# Side-chain replacements in a minibinder against bacterial single-stranded DNA-binding protein

A surface made largely of β-strands poses a mixed chemical problem. Hydrophobic side chains lie beside charged ones and beside exposed backbone groups, so a binder must cover the nonpolar patches without leaving polar atoms unpaired. Here such a site, on a bacterial single-stranded DNA-binding protein, was the target of a helical minibinder of 93 residues. All structures and outcomes below were predicted by computation, and none was checked by experiment.

Target sequence: MASLNKIMIIGNVGRDPELRMTANGKPVTEFSVAVNRIFNDGTSGERREETEWFRVVCWQRLAETAQQLIQKGRLVFVEGRLQTRPWTDREGKERLSVEIIANDFRVLDSRRDREAGMGGPAQEPQPAQAAKAPNGDKPGFDPDEIPF

Starting binder: GPEEYEGLDAEETYRKVQRKMEDYLAENPGGESSEEYEGIKVAGKLAQGVVKFPDPDVMDQLIAILREKAEGSPIVMAAYEEQLAVVNALRAQ

Predicted structure:
Amino acid sequence: MASLNKIMIIGNVGRDPELRMTANGKPVTEFSVAVNRIFNDGTSGERREETEWFRVVCWQRLAETAQQLIQKGRLVFVEGRLQTRPWTDREGKERLSVEIIANDFRVLDSRRDREAGMGGPAQEPQPAQAAKAPNGDKPGFDPDEIPF
Amino acid sequence: GPEEYEGLDAEETYRKVQRKMEDYLAENPGGESSEEYEGIKVAGKLAQGVVKFPDPDVMDQLIAILREKAEGSPIVMAAYEEQLAVVNALRAQ
């Protein structure tokens, strides 16, 4: 046994999922998760918060479950593996995408979610720590980028 | 054991578990695949939950999820149970 690639995150869904079918007919669903870190600065002692965004990719049956359960704003637990994927932007620069290929996810019910129900209000509250999504210039998930 | 966390608040407890993760990897090159490290990671998520999720329903769900992830390894389960005792003491304050 020479390798392990396992990650667990807990955070809020940033955008509604994007379900699609690949050319081979395999379902894939993608969504983003905002994860806040809280730590003290090692020298100053100040409490600091940082938000990190993760792209989560679900395949096959998990993709269908994600389409049904994942909604913007929901708190989720995700377990999977980290995958890096090189790509070249339109300016010719080499970039590296980082994604979590999900093995499992769970929606964590909050009082807000329970009060809203499954078909709740037209808009959900945004997490305060995720006021700005960093994904503005990145291309969305693209079938031509799927390794097969 | 749980006694090493006596007197710490939730944030200090989480930082201590983070330090354990760092120390383990420094002392055990290649130890990322070990059940001992998996146990520390599970304990870290429990400690993080107390800091981040004041809603008790959310925290209870997290506790249950992490128990499922610990089942199947006595080493991971032991780390989970040790940290859960600390978490329960913090939540009772």
């Amino acid at each position: 046994m020479a390798s392990l690639n396992k990650i667990m995150i807990i955070g809020n869904v940033g955008r509604d999922p994007e379900l699609r079918m690949t050319a081979n007919g395999k379902p894939v669903t993608e969504f983003s998760v905002a994860v806040n870190r809280i730590f003290n600065d090692g020298t100053s002692g100040e409490r600091r918060e940082e938000t990190e965004w993760f792209r989560v990719v679900c395949w096959q049956r998990l993709a269908e479950t994600a389409q049904q359960l994942i909604q913007k704003g929901r708190l989720v637990f995700v377990e999977g593996r980290l995958q890096t994927r090189p790509w070249t932007d339109r300016e010719g620069k080499e970039r590296l995408s980082v994604e979590i290929i999900a093995n499992d996810f769970r929606v964590l019910d909050s009082r807000r979610d329970r009060e809203a129900g499954m078909g709740g209000p037209a808009q959900e509250p945004q997490p305060a720590q995720a006021a700005k999504a960093p994904n503005g210039d990145k291309p969305g998930f693209d079938p031509d980028e799927i390794p097969f | 054991g749980p006694e090493e966390y006596e007197g710490l608040d939730a944030e200090e407890t989480y930082r201590k578990v983070q330090r354990k993760m760092e120390d383990y990897l420094a002392e055990n090159p290649g130890g990322e695949s070990s059940e001992e490290y998996e146990g520390i990671k599970v304990a870290g998520k429990l400690a993080q939950g107390v800091v981040k999720f004041p809603d008790p329903d959310v925290m209870d769900q997290l506790i249950a999820i992490l128990r499922e992830k610990a089942e199947g390894s006595p080493i991971v389960m032991a780390a989970y149970e040790e940290q859960l005792a600390v978490v329960n003491a913090l939540r009772a304050q």

In the starting model, binder helix 1 reached target R47, helix 2 ran past target K6, M8 and N36, and helix 3 lay across target F77, R106 and L108. Each trial was made from the working design, meaning the best so far, and compared with it.

## Trial 1: E38K and V58A

Binder E38, in helix 2, formed a salt bridge with target K6, while V58, in helix 3, rested against target L75, L108 and S110. Replacing them with lysine and alanine was predicted to diminish binding greatly, and the starting design was kept. The variant could not be placed reliably. Repulsion from K6 and lost packing at position 58 were both plausible causes.

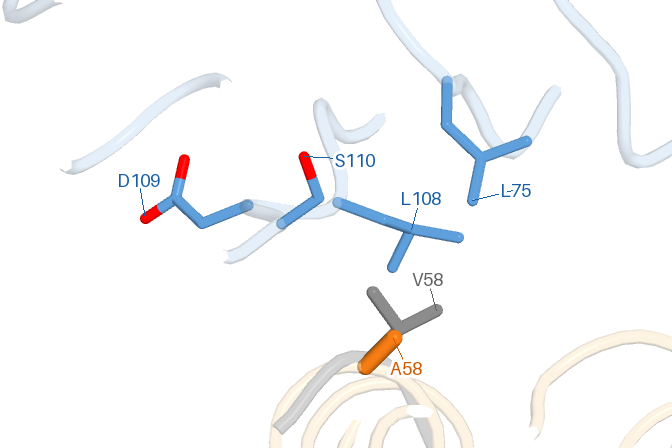
Binder V58A overlaid on the earlier pose near target L75, L108 and S110, with the old side chain gray, the new one orange and target residues blue. These views use one predicted model apiece and draw its polar contacts as dashes; the text goes by what most predictions agree on, which may be fewer bonds.

## Trial 2: E38M and K52Y

Methionine replaced binder E38, the partner of target K6, and tyrosine replaced K52, which hydrogen-bonded from helix 2 to the backbone of target N36. The variant was predicted to bind more tightly and became the working design. M38 lay against target K6 and M8, Y52 met target I38, and binder Q18 and K41 gained hydrogen bonds to the target backbone. The K6 salt bridge was thus dispensable, perhaps because nonpolar contact compensated, although neither replacement could be credited alone.

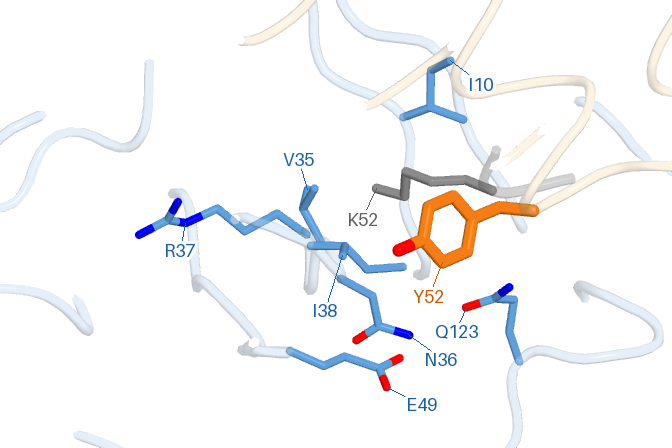
Binder K52Y beside target N36, R37, I38 and E49.

## Trial 3: K41Q

Binder K41, in helix 2, hydrogen-bonded to the backbone of target K6. A glutamine here was predicted to stabilize the complex and was carried forward. Q41 only grazed target K6, I7 and M8, so its contacts did not explain the gain, though binder E11 now packed against target R47. Removing a positive charge near K6 may have helped.

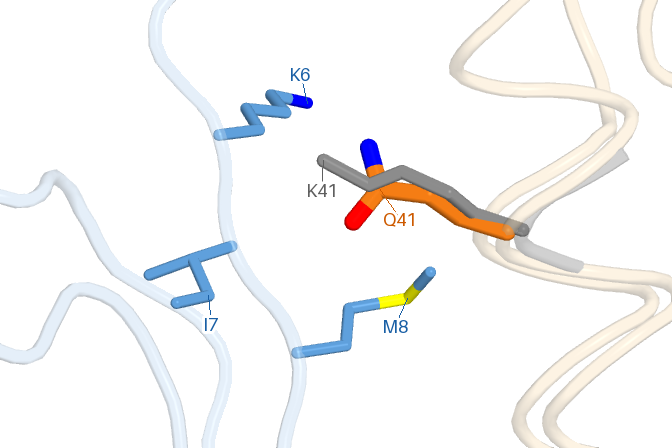
Binder K41Q alongside target K6, I7 and M8.

## Trial 4: E32M

Binder E32, a loop residue in marginal contact with target L4, became methionine. The result was far inferior by the score and was discarded. M32 found no lasting partner, while binder Y37 gained contact with target L4 and E11 lost its packing against target R47. These small changes did not account for so large a penalty.

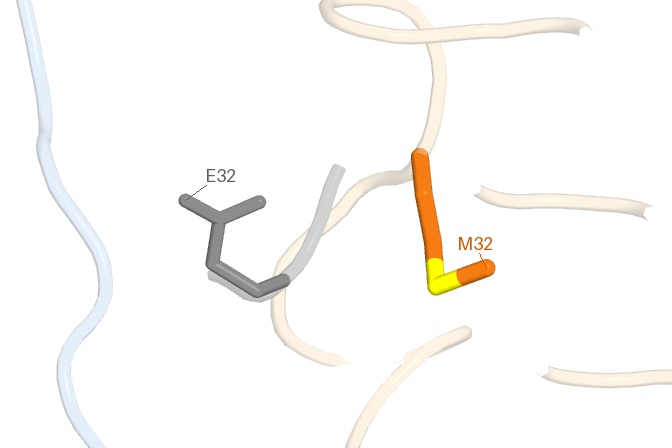
Binder E32M, with the old binder overlaid on the new pose and no target residue near enough to draw.

## Trial 5: V58F and E68Y

In helix 3, V58 touched target L108 and S110, and E68 formed a salt bridge with target R106. Aromatic replacements at both were predicted to be very harmful and were not retained. No dependable pose emerged. Phenylalanine may have been too bulky, and tyrosine lacked the charge to pair with R106, but their effects could not be separated.

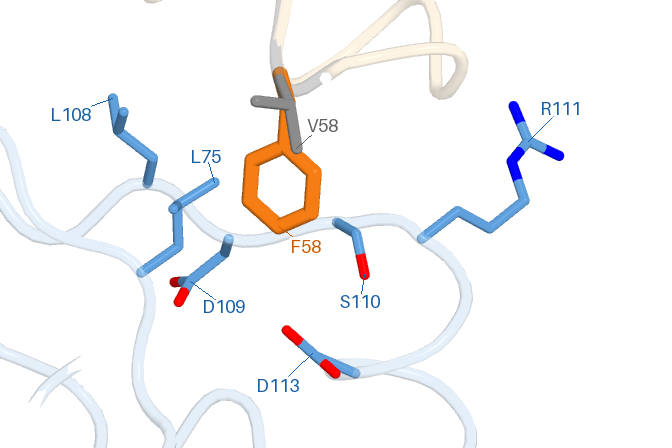
Binder V58F overlaid on the earlier pose, among target L75, L108 and S110.

## Trial 6: E11D and Q48S

Both replacements shortened a side chain. Binder E11, in helix 1, touched target I38 and formed a salt bridge with R47, while binder Q48, in helix 2, brushed target I10, V35 and N36. Predicted binding was much weaker, so the working design stood. The pose was uncertain; since aspartate preserved the charge, lost reach at either position was one possible explanation.

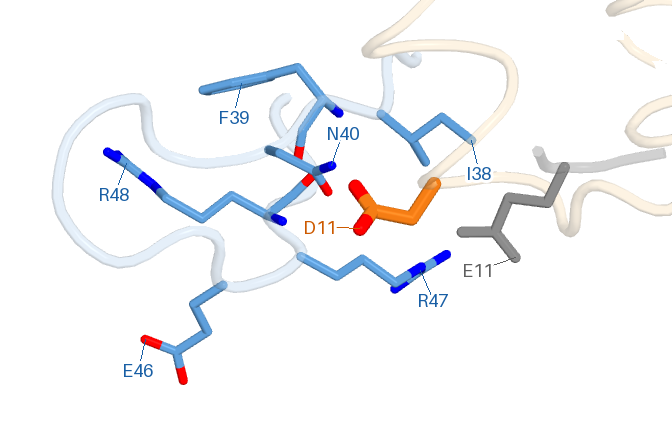
Binder E11D overlaid on the earlier pose, near target I38, F39 and R47.

## Trial 7: Q48H and V58A

Histidine replaced binder Q48, at the fringe of target I10, V35 and N36, and alanine replaced V58, next to target L108 and S110. The pair was predicted to destabilize the complex severely and was dropped. Its contacts could not be assigned. V58A had now appeared in two poor variants, which cast suspicion on it without isolating it.

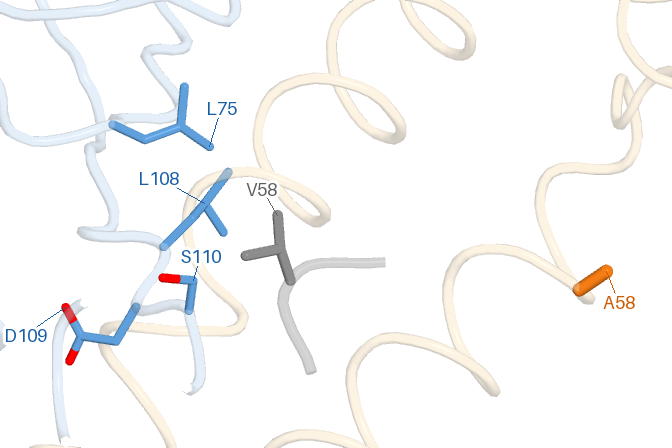
Binder V58A overlaid on the earlier pose, facing target L75, L108, D109 and S110.

## Trial 8: Q18H and L62F

Binder Q18, in helix 1, hydrogen-bonded to the backbone of target I38, and L62, in helix 3, sat against target I10. With histidine and phenylalanine in their places, the variant was predicted to bind far more weakly and was set aside. F62 reached target I10, F77 and L108, but H18 held no steady contact, and binder M38 and K45 lost their packing against target M8 and I10, respectively. The larger ring may have gained its contacts at the expense of helix 2, and the missing hydrogen bond may also have mattered.

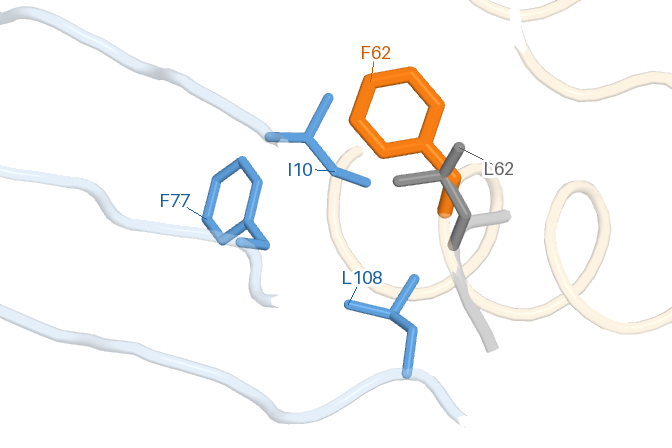
Binder L62F with target I10, F77 and L108.

## Trial 9: D57N and L66E

These helix 3 positions were only lightly engaged, D57 with target D109 and R111, and L66 with target M8 and F77. Their replacement by asparagine and glutamate was predicted to diminish binding sharply, and neither was kept. No trustworthy pose was obtained. A carboxylate beside nonpolar M8 and F77 could have been costly to desolvate, though D57N may have contributed.

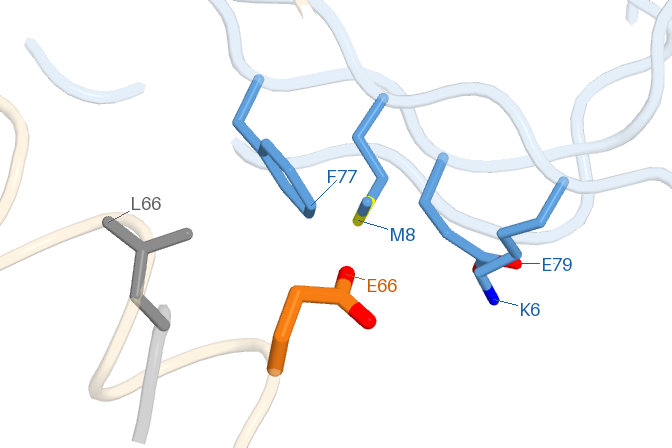
Binder L66E near target K6, M8, F77 and E79.

## Trial 10: I65A and E68A

Alanine replaced both I65, which lay against target F77 and R106, and its helix 3 neighbour E68, which paired with the charge of R106. By the score this variant was far inferior, leaving the working design unchanged. Its placement was unresolved, but truncation presumably removed hydrophobic and electrostatic support from the same patch.

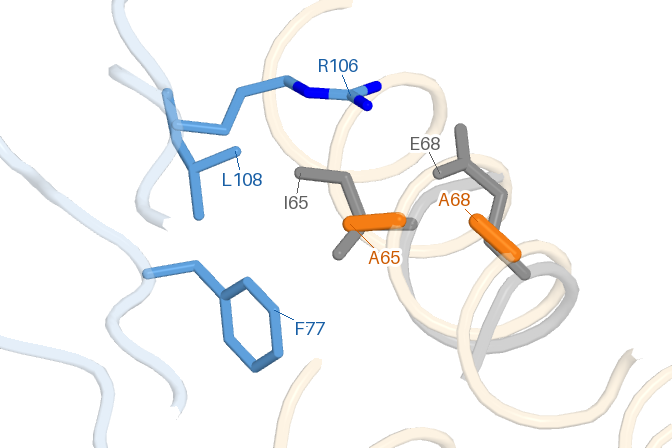
Binder I65A and E68A opposite target F77, R106 and L108.

## Trial 11: R15L and M38Y

Binder R15, in helix 1, touched target I38 and hydrogen-bonded to N40, but lay near the like charge of target R47. Binder M38 covered target K6 and M8. Leucine and tyrosine at these positions were predicted to boost binding, and both entered the working design.

L15 nestled against target I38, F39 and R47. Y38 kept the methionine's contacts and added a hydrogen bond to target E79, while binder Q41 now bonded to the backbone of target K6. Relief of charge repulsion and a ring able both to pack and to hydrogen-bond were likely contributors, in unknown proportion.

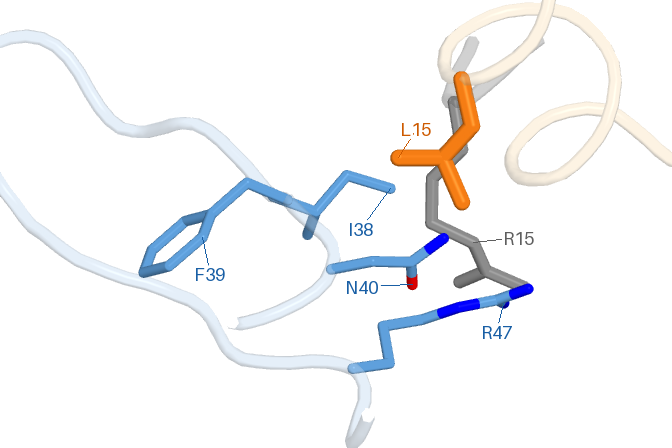
Binder R15L amid target I38, F39, N40 and R47.

## Trial 12: S34L and V42A

Binder S34, in a loop, skimmed target L4, and V42, in helix 2, scarcely met target M8. The change to leucine and alanine was predicted to be strongly harmful and was rejected. L34 packed against target A2, S3 and L4, but the pose shifted, and binder Y38 and Q41 lost their hydrogen bonds to the target. Either the new contact or the smaller residue at 42 may have drawn helix 2 out of alignment.

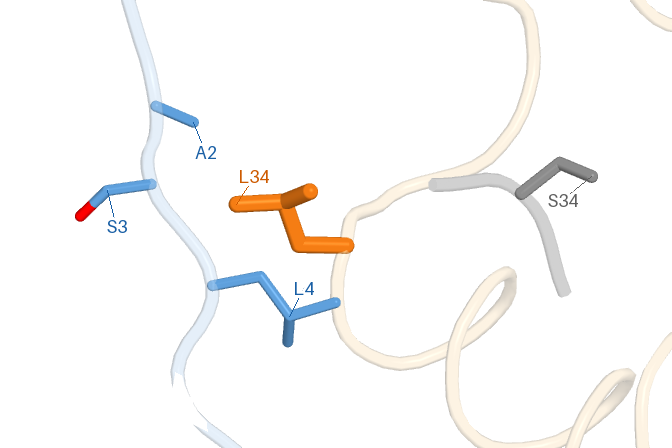
Binder S34L near target A2, S3 and L4, with the old binder overlaid on the new pose.

## Trial 13: D57L

Binder D57, in helix 3, by now rested against target S110. Leucine was predicted to be harmless but of no clear benefit, so aspartate stayed. L57 touched target R114, and binder D55 gained a hydrogen bond to the backbone of target R111. The negative charge at 57 therefore seemed inessential.

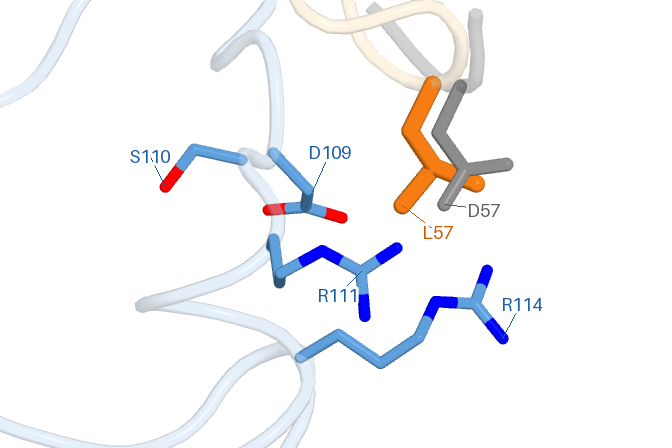
Binder D57L beside target S110, R111 and R114.

## Trial 14: V58R

Arginine replaced binder V58, which adjoined target L108 and S110. This was predicted to destabilize the complex, and valine was retained. R58 packed against target L75, L108 and S110, bonded to the L108 backbone and formed a salt bridge with target D113. However, binder Q48 lost its packing against target I10, and Y52 lost a hydrogen bond to target E49. These losses, with the cost of partly burying a charge, may have outweighed the local gains.

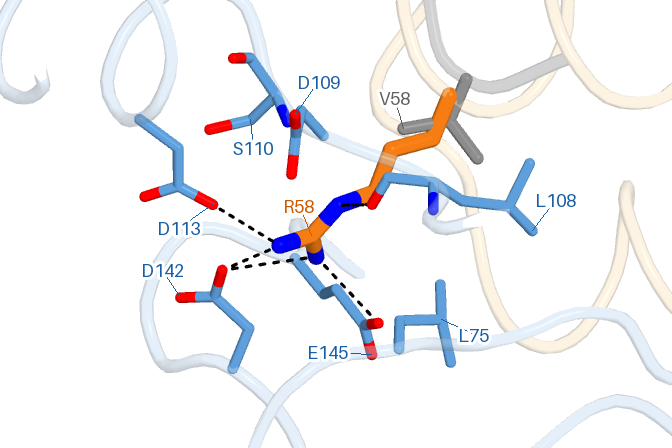
Binder V58R among target L75, L108, S110 and D113.

## Trial 15: L15I and Q48I

Binder L15 contacted target I38, F39 and R47, while Q48 both packed against target I10 and hydrogen-bonded to its backbone. With isoleucine at both positions, the variant was predicted to bind much more weakly and was not adopted. No reliable structure resulted. An isoleucine side chain could not supply that hydrogen bond, and its β-branching may have suited either helix poorly.

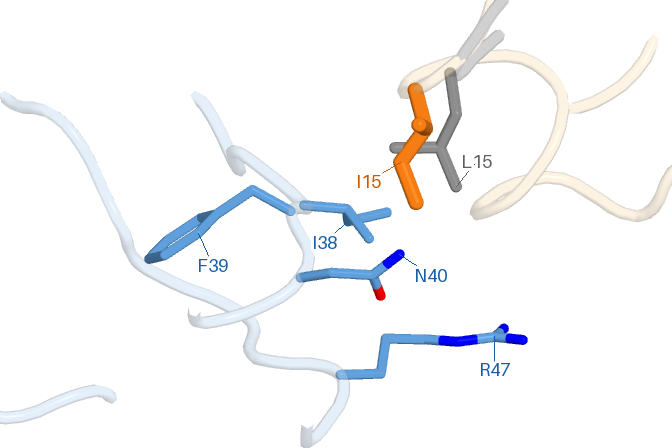
Binder L15I next to target I38, F39, N40 and R47.

## The design with R15L, E38Y, K41Q and K52Y

The best design overall came from trial 11 and included the surviving replacements of trials 2 and 3. It was predicted to bind far more tightly than the start, through a confidently modelled interface.

Final binder: GPEEYEGLDAEETYLKVQRKMEDYLAENPGGESSEEYYGIQVAGKLAQGVVYFPDPDVMDQLIAILREKAEGSPIVMAAYEEQLAVVNALRAQ

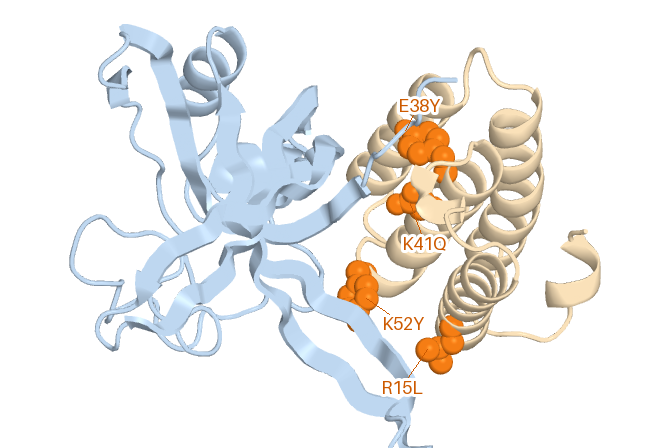
The final complex, with the target pale blue, the binder pale orange and side chains that differ from the start as orange spheres.

The predictions favored a binder that combined nonpolar packing with hydrogen bonds to a target strand. In helix 2, the long polar side chains of Q41, K45 and Q48 bonded to the backbone of target K6, M8 and I10, flanked by binder tyrosines 38 and 52, which reached target E79 and E49. Hydrophobic binder residues F53, V58, L62 and I65 covered the patch formed by target I10, L75, F77 and L108, and binder L15 covered target I38 and F39. Complementary charges completed the interface: binder E11 with target R47, binder E68 with target R106, and binder K69 with target E79 and D104.

Although much of the evidence came from paired replacements, the predictions favored keeping a compact valine at 58 and avoiding positive charge near target K6 and R47, shorter side chains at 11, 48, 65 and 68, extra bulk at 62 and an acid at 66. They gave no support to adding hydrophobic residues at loop positions 32 and 34, or to gaining local contacts where this loosened helix 2 from the target strand.